User: The target is flavodoxin from Buchnera aphidicola: MKKIGIFFGSDTGNTEKIAKLIQKYIGDNVSCLYDISNTSQKDIEDFNFLIFGVPTWYYGEVQCDWDDFLPTLKKINFSNKIVALFGCGDQEDYSEYFCDAIGTIYDILKKNKANIIGKWSTEDYYFEQSKALLNKKYFYGLILDEDRQANKTEYRIKQWVKQIIPYFNTH

The starting nanobody, numbered sequentially like the target, is: QLQLVESGGGLVQAGGSLRLSCTASGSTDGMGWFRQGPGKEREFVAYIFTDDGSTYYADSVKGRFTISRDNAKNTLYLQMNSLKSEDTAVYYCAAFYWENGKYYDVWGKGTRVTVSS

Predicted starting complex, target first:
Amino acid sequence: MKKIGIFFGSDTGNTEKIAKLIQKYIGDNVSCLYDISNTSQKDIEDFNFLIFGVPTWYYGEVQCDWDDFLPTLKKINFSNKIVALFGCGDQEDYSEYFCDAIGTIYDILKKNKANIIGKWSTEDYYFEQSKALLNKKYFYGLILDEDRQANKTEYRIKQWVKQIIPYFNTH
Amino acid sequence: QLQLVESGGGLVQAGGSLRLSCTASGSTDGMGWFRQGPGKEREFVAYIFTDDGSTYYADSVKGRFTISRDNAKNTLYLQMNSLKSEDTAVYYCAAFYWENGKYYDVWGKGTRVTVSS
């Protein structure tokens, strides 16, 4: 039985590619991939461990498939669920909106009582503003920049997976 | 098949210390400790990775607990200092490994820690 649901939205394929790489480091025997555009409420409710991949569009907007899913997401009770977040952004061209969609999703999950894990250091990122900040030292989740820092992506994924893997063992 | 054997649990007064041990019968990619308190869900405590020795701690135990590993003895330790009543739980050793791109985990039977006030 697969324990982990990885749900992503993607337009250019960057977030989908990253989701597949995350699955590779977690293990395909314990995780399933879902495109959020083809996802039902039941698909999410069936997992106790969730990974959400949320790209940010332009000036801080939520990617369209995720935006369409928001009313459904707001209905889900996350009180017995553990959620890790990752997202893509461009810290240089959209420096004032860096990965803002993560903040939008975080707010919904927090209201719905999710246990959100996988906070990520802001070191080595250069941006002006972000709604994805837990505080000055940490983002709410894994932040990736395929435009400016693509050479760091695999290492960042490996380290982030190490941080979240212990939660698979709670079952 | 990988087997894990815990030891070191017991009764201790608040403010005291205990050291838990877990011996693995084979190779692992990571090992850690989890705990389940009375009426509570099982929770992560601490973890150590075999490849680089990196460690991760739950916020509730940071600064008080130290995870370490003796590779020669294939033994994982949890040094628990400044114990509080809320640390009372059954502590489980867990290990995982990847084989052919697949994830596997193994759990010990647990060792009980009781912290009295």

Model: All structures and binding outcomes here are computed predictions, not measurements.

User: Does mutating the binder's serine 54 to glutamine, tryptophan 98 to valine and aspartate 105 to asparagine improve on the start?

Model: No, it's a predicted step backward. Val98 loses tryptophan's hydrogen bonds to the target backbone at Tyr25 and Ile26, and its contact with Ile165. Asn105 gives up a salt bridge to target Lys3, while Gln54 gains a hydrogen bond to target Gln159. No single mutation can be blamed.

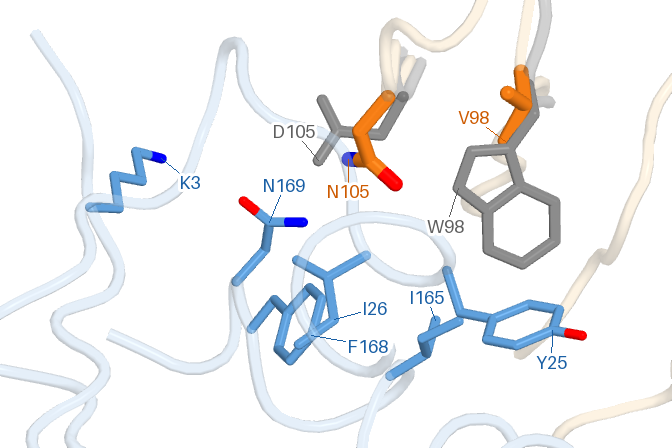
Tryptophan 98 to valine and aspartate 105 to asparagine (old gray, new orange), with target Lys3, Tyr25 and Ile26 (blue). Each close-up shows one of several predicted models, with close polar atoms joined by dashes; the text counts only contacts that most of the models share.

User: Is complex formation favoured or disfavoured by lysine 102 to valine?

Model: Disfavoured, in the model. Valine still touches target Asn29 but cannot replace lysine's salt bridge to Asp28, which probably explains the drop.

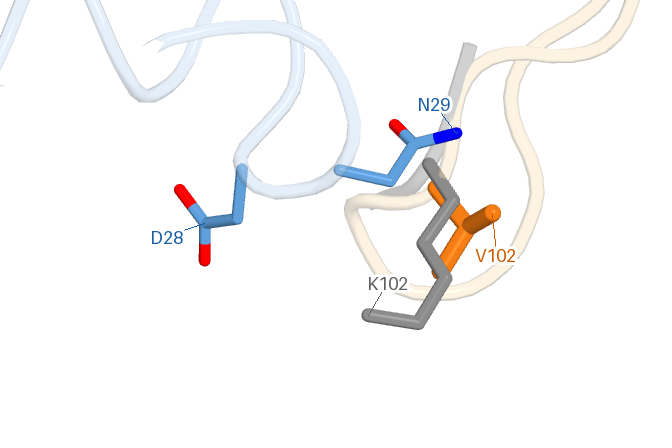
Lysine 102 to valine, with target Asp28 and Asn29.

User: Any binding benefit from aspartate 52 to glutamate, phenylalanine 96 to arginine and tryptophan 98 to isoleucine?

Model: None. They're a large predicted liability. The original residues engage target Lys162, Ile165, Tyr25 and Ile26, but this variant cannot be placed reliably, so its contacts offer no explanation.

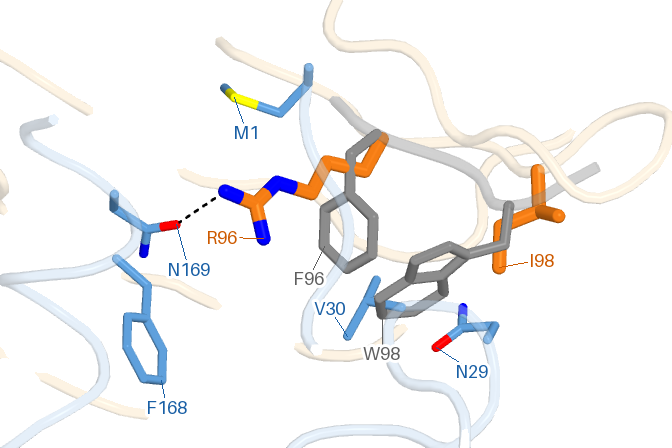
Tryptophan 98 to isoleucine and phenylalanine 96 to arginine, with the old binder overlaid on the new pose near target Asn29 and Phe168.

User: Does tyrosine 103 to serine compromise binding?

Model: Yes, predicted binding weakens. Serine keeps the backbone hydrogen bond to target Asn29 and adds a bond to Ile26, but loses tyrosine's packing against Val30 and Phe168 and its bond to Asn169. It may be too small to cover this nonpolar patch.

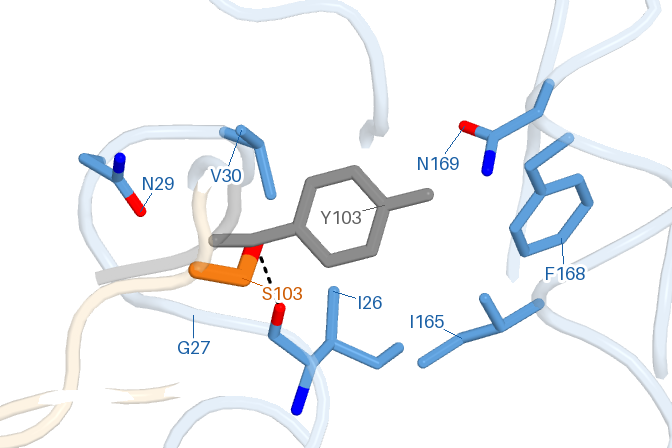
Tyrosine 103 to serine, with target Ile26, Val30 and Phe168.

User: What's the verdict on phenylalanine 49 to tryptophan with tyrosine 103 to arginine?

Model: Favourable: predicted binding improves, making this the incumbent. Trp49 keeps the contact with target Lys162, reaches Ile165 and donates a hydrogen bond to Lys162's backbone, which phenylalanine cannot do. Arg103 retains target Asn29 and Val30 and bonds to Ile26's backbone, while binder Trp98 loses its hydrogen bonds. Either mutation could drive the gain.

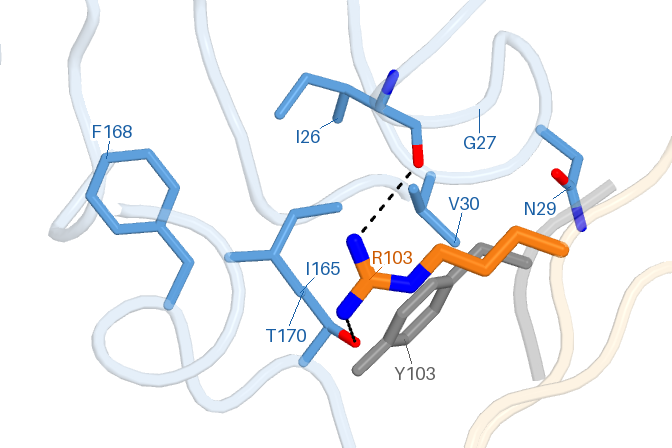
Tyrosine 103 to arginine, with target Ile26, Asn29 and Val30.

User: Do glycine 30 to alanine, threonine 50 to valine and aspartate 105 to alanine improve on the incumbent?

Model: Yes, a predicted improvement, and all three carry forward. None of the new residues steadily touches the target, and Ala105 drops a hydrogen bond to target Thr170. The benefit may be indirect, since binder Trp98 regains its original contacts with target Tyr25, Ile26 and Ile165.

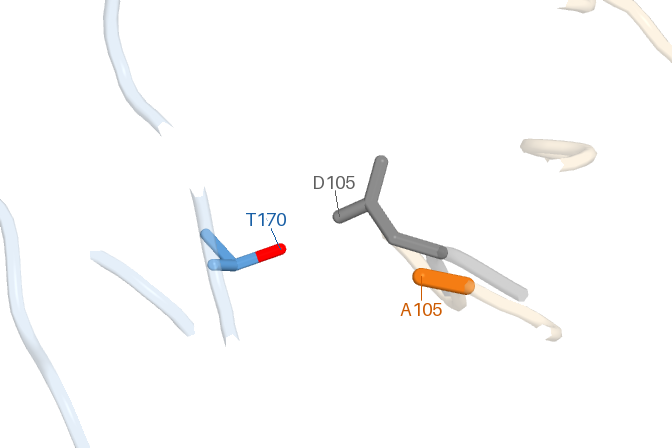
Aspartate 105 to alanine, with target Thr170.

User: Do tyrosine 47 to phenylalanine and tryptophan 49 to glutamate favour or disfavour complex formation?

Model: They strongly disfavour it in the prediction. The incumbent's Tyr47 rests against target Pro166, and its Trp49 against target Lys162 and Ile165. Replacing a large ring with a charge plausibly disrupts that packing, but the variant's placement is too uncertain to tell.

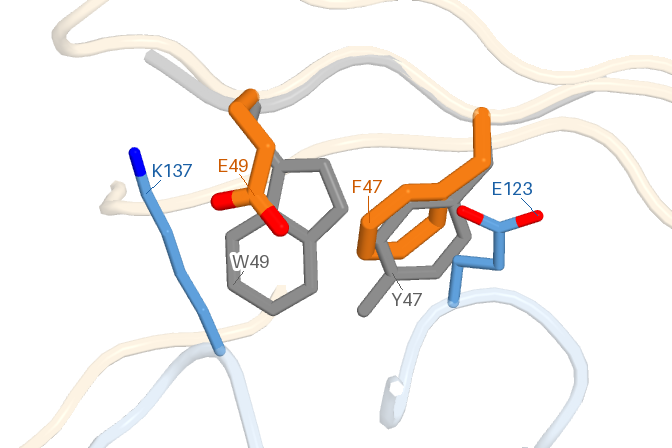
Tryptophan 49 to glutamate and tyrosine 47 to phenylalanine, with the old binder overlaid on the new pose near target Glu123 and Lys137.

User: Any benefit from arginine 103 to leucine with alanine 105 to aspartate?

Model: None. The pair is a predicted liability. Leu103 holds target Asn29 and Val30 but loses the Ile165 contact and Thr170 hydrogen bond that arginine makes in the incumbent. Asp105 only grazes target Asn169, bringing back a charge without a salt bridge.

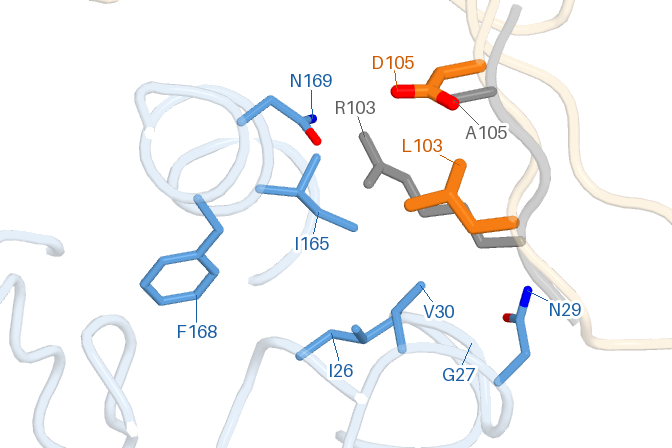
Arginine 103 to leucine and alanine 105 to aspartate, with target Val30, Ile165 and Asn169.

User: Do glycine 101 to histidine, lysine 102 to threonine and arginine 103 to phenylalanine compromise binding?

Model: No, predicted binding roughly matches the incumbent, which stays. His101 keeps the backbone hydrogen bond with target Asp28 and reaches Lys24. Phe103 trades target Ile165 and Thr170 for Asn169, while Thr102 forfeits the salt bridge to target Asp28. Gains and losses may cancel.

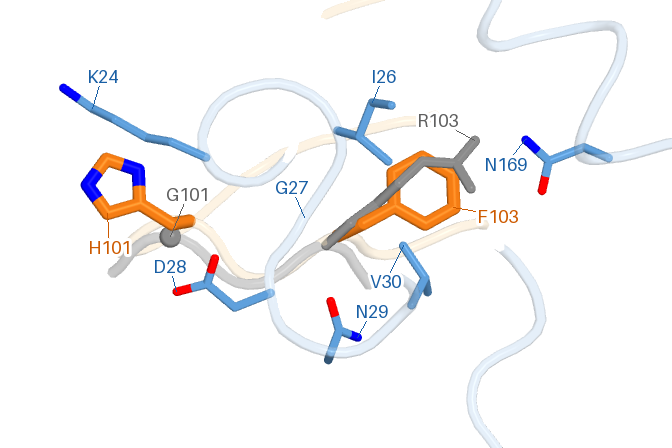
Arginine 103 to phenylalanine and glycine 101 to histidine, with target Lys24, Asp28 and Val30.

User: What's the verdict on arginine 103 to leucine alone?

Model: Neutral. Predicted binding is about unchanged, so arginine stays. Leucine preserves the contacts with target Asn29 and Val30, suggesting that these matter more than arginine's charge. This also points to binder Asp105 as the liability when the two were paired.

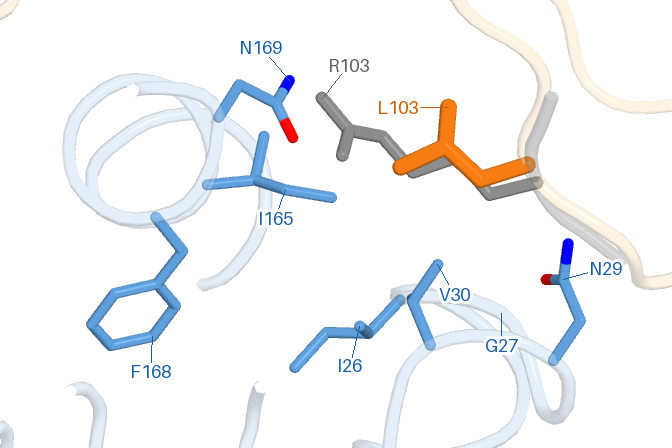
Arginine 103 to leucine, with target Asn29 and Val30.

User: Is tyrosine 97 to tryptophan an improvement on the incumbent?

Model: Yes, a predicted improvement, and it carries forward. Neither residue steadily contacts the target, so the effect is presumably indirect. Elsewhere, binder Tyr47 gains a hydrogen bond to target Asn169, binder Phe34 reaches target Thr170, and binder Arg103 shifts its packing from target Ile165 to Asn169.

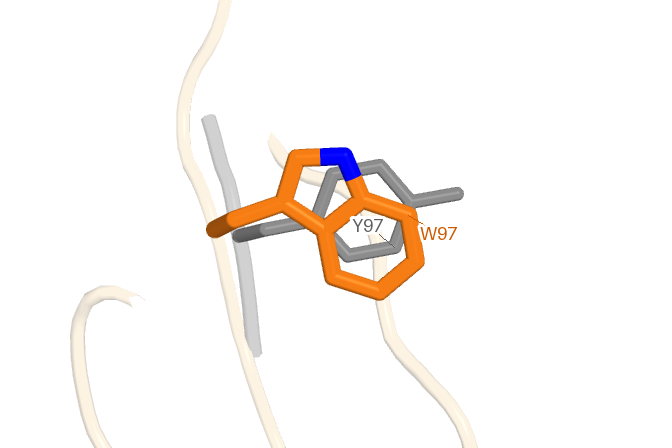
Tyrosine 97 to tryptophan, with no target residue close enough to draw.

User: Is complex formation favoured or disfavoured by tryptophan 49 to aspartate?

Model: Heavily disfavoured, in the model. Aspartate gains a salt bridge to target Lys162 but loses the bond to its backbone and the contact with Ile165. Neighbouring binder Tyr47 also lets go of target Ile165 and Asn169. Charge pairing apparently cannot replace aromatic bulk here.

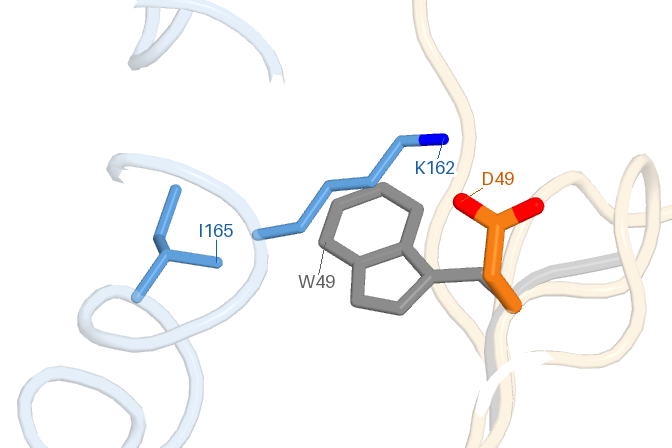
Tryptophan 49 to aspartate, with target Lys162 and Ile165.

User: Any benefit from phenylalanine 96 to histidine, tryptophan 98 to tyrosine and arginine 103 to asparagine?

Model: None. Together they're a predicted liability. His96 hydrogen-bonds to target Asn169, but Asn103 loses arginine's bonds to target Asn169 and His171. Tyr98 keeps the bond to target Tyr25 while losing the Ile26 bond and Ile165 contact. Their individual effects can't be separated.

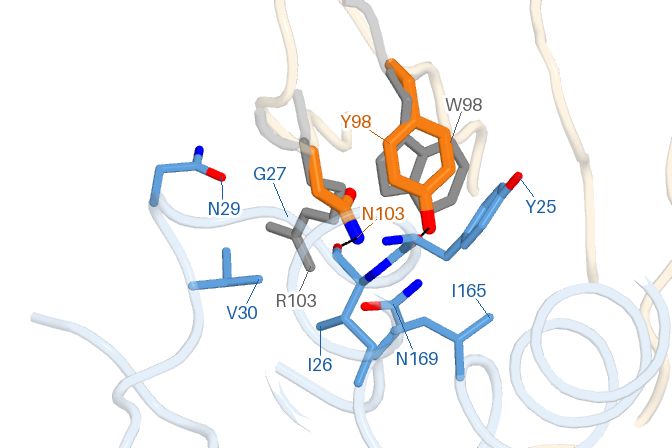
Arginine 103 to asparagine and tryptophan 98 to tyrosine, with target Tyr25, Ile26 and Asn169.

User: Do phenylalanine 96 to arginine, glycine 101 to tyrosine and arginine 103 to tryptophan compromise binding?

Model: Yes, severely, by prediction. Tyr101 reaches target Lys24, and Trp103 spreads across target Ile26, Val30, Ile165 and Thr170. However, binder positions 34, 96 and 103 all lose target Asn169. Arg96 appears in an earlier steep decline too, so its charge may fit poorly, though neither variant isolates it.

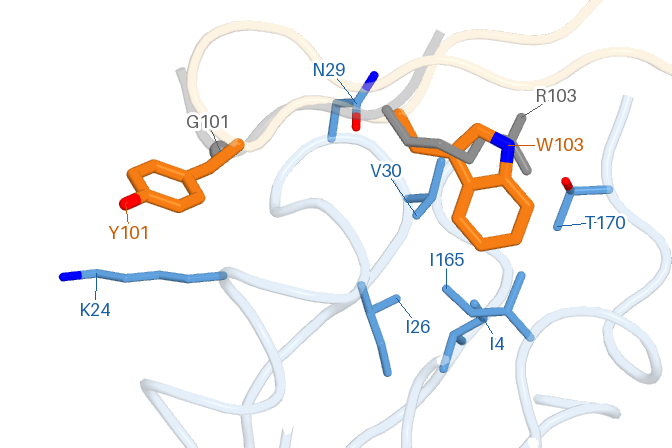
Arginine 103 to tryptophan and glycine 101 to tyrosine, with target Lys24, Val30 and Ile165.

User: What's the verdict on tryptophan 98 to phenylalanine?

Model: Unfavourable, with weaker predicted binding. Phenylalanine lies against target Tyr25 and Ile26 but lacks the ring NH to bond with their backbone, and it misses Ile165. Tryptophan's donor and reach probably both help.

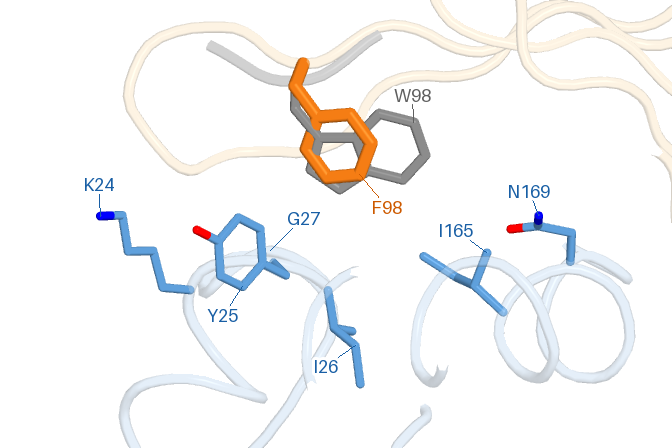
Tryptophan 98 to phenylalanine, with target Tyr25, Ile26 and Ile165.

User: Which design is best overall?

Model: The incumbent, combining glycine 30 to alanine, phenylalanine 49 to tryptophan, threonine 50 to valine, tyrosine 97 to tryptophan, tyrosine 103 to arginine and aspartate 105 to alanine. It is predicted to bind far better than the start, with a confidently modelled interface.

Its sequence is: QLQLVESGGGLVQAGGSLRLSCTASGSTDAMGWFRQGPGKEREFVAYIWVDDGSTYYADSVKGRFTISRDNAKNTLYLQMNSLKSEDTAVYYCAAFWWENGKRYAVWGKGTRVTVSS

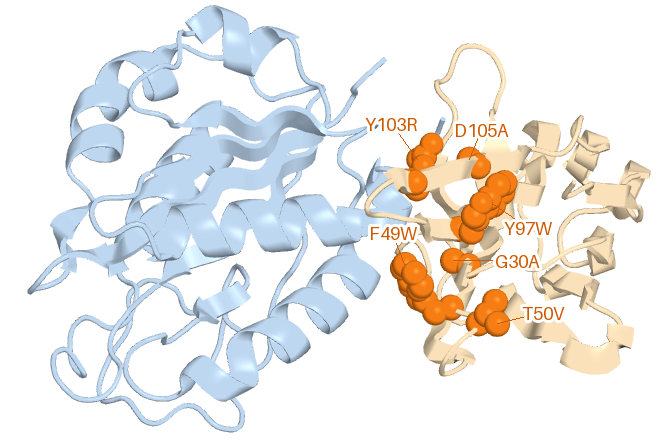
The final complex, with the target pale blue, the binder pale orange and the changed side chains as orange spheres.

User: What does this target want from a binder?

Model: The predictions favour aromatic packing backed by hydrogen bonds. Binder Trp49 suits target Lys162 and Ile165, and binder Trp98 suits the target backbone at Tyr25 and Ile26. The binder's Phe34, Phe44, Tyr47, Tyr56, Phe96 and Trp107 cover the target's last helix and tail. Complementary charges pair binder Lys102 with target Asp28, and binder Asp51 and Asp52 with target Lys162.

At binder position 103, the predictions favour a side chain large enough to reach target Val30, with arginine and leucine about equal. They also prefer binder Trp97 and Ala105, although neither steadily touches the target.

In the binder, they argue against acids at 49, smaller rings at 98, valine at 102, serine at 103, aspartate at 105 and, less certainly, arginine at 96.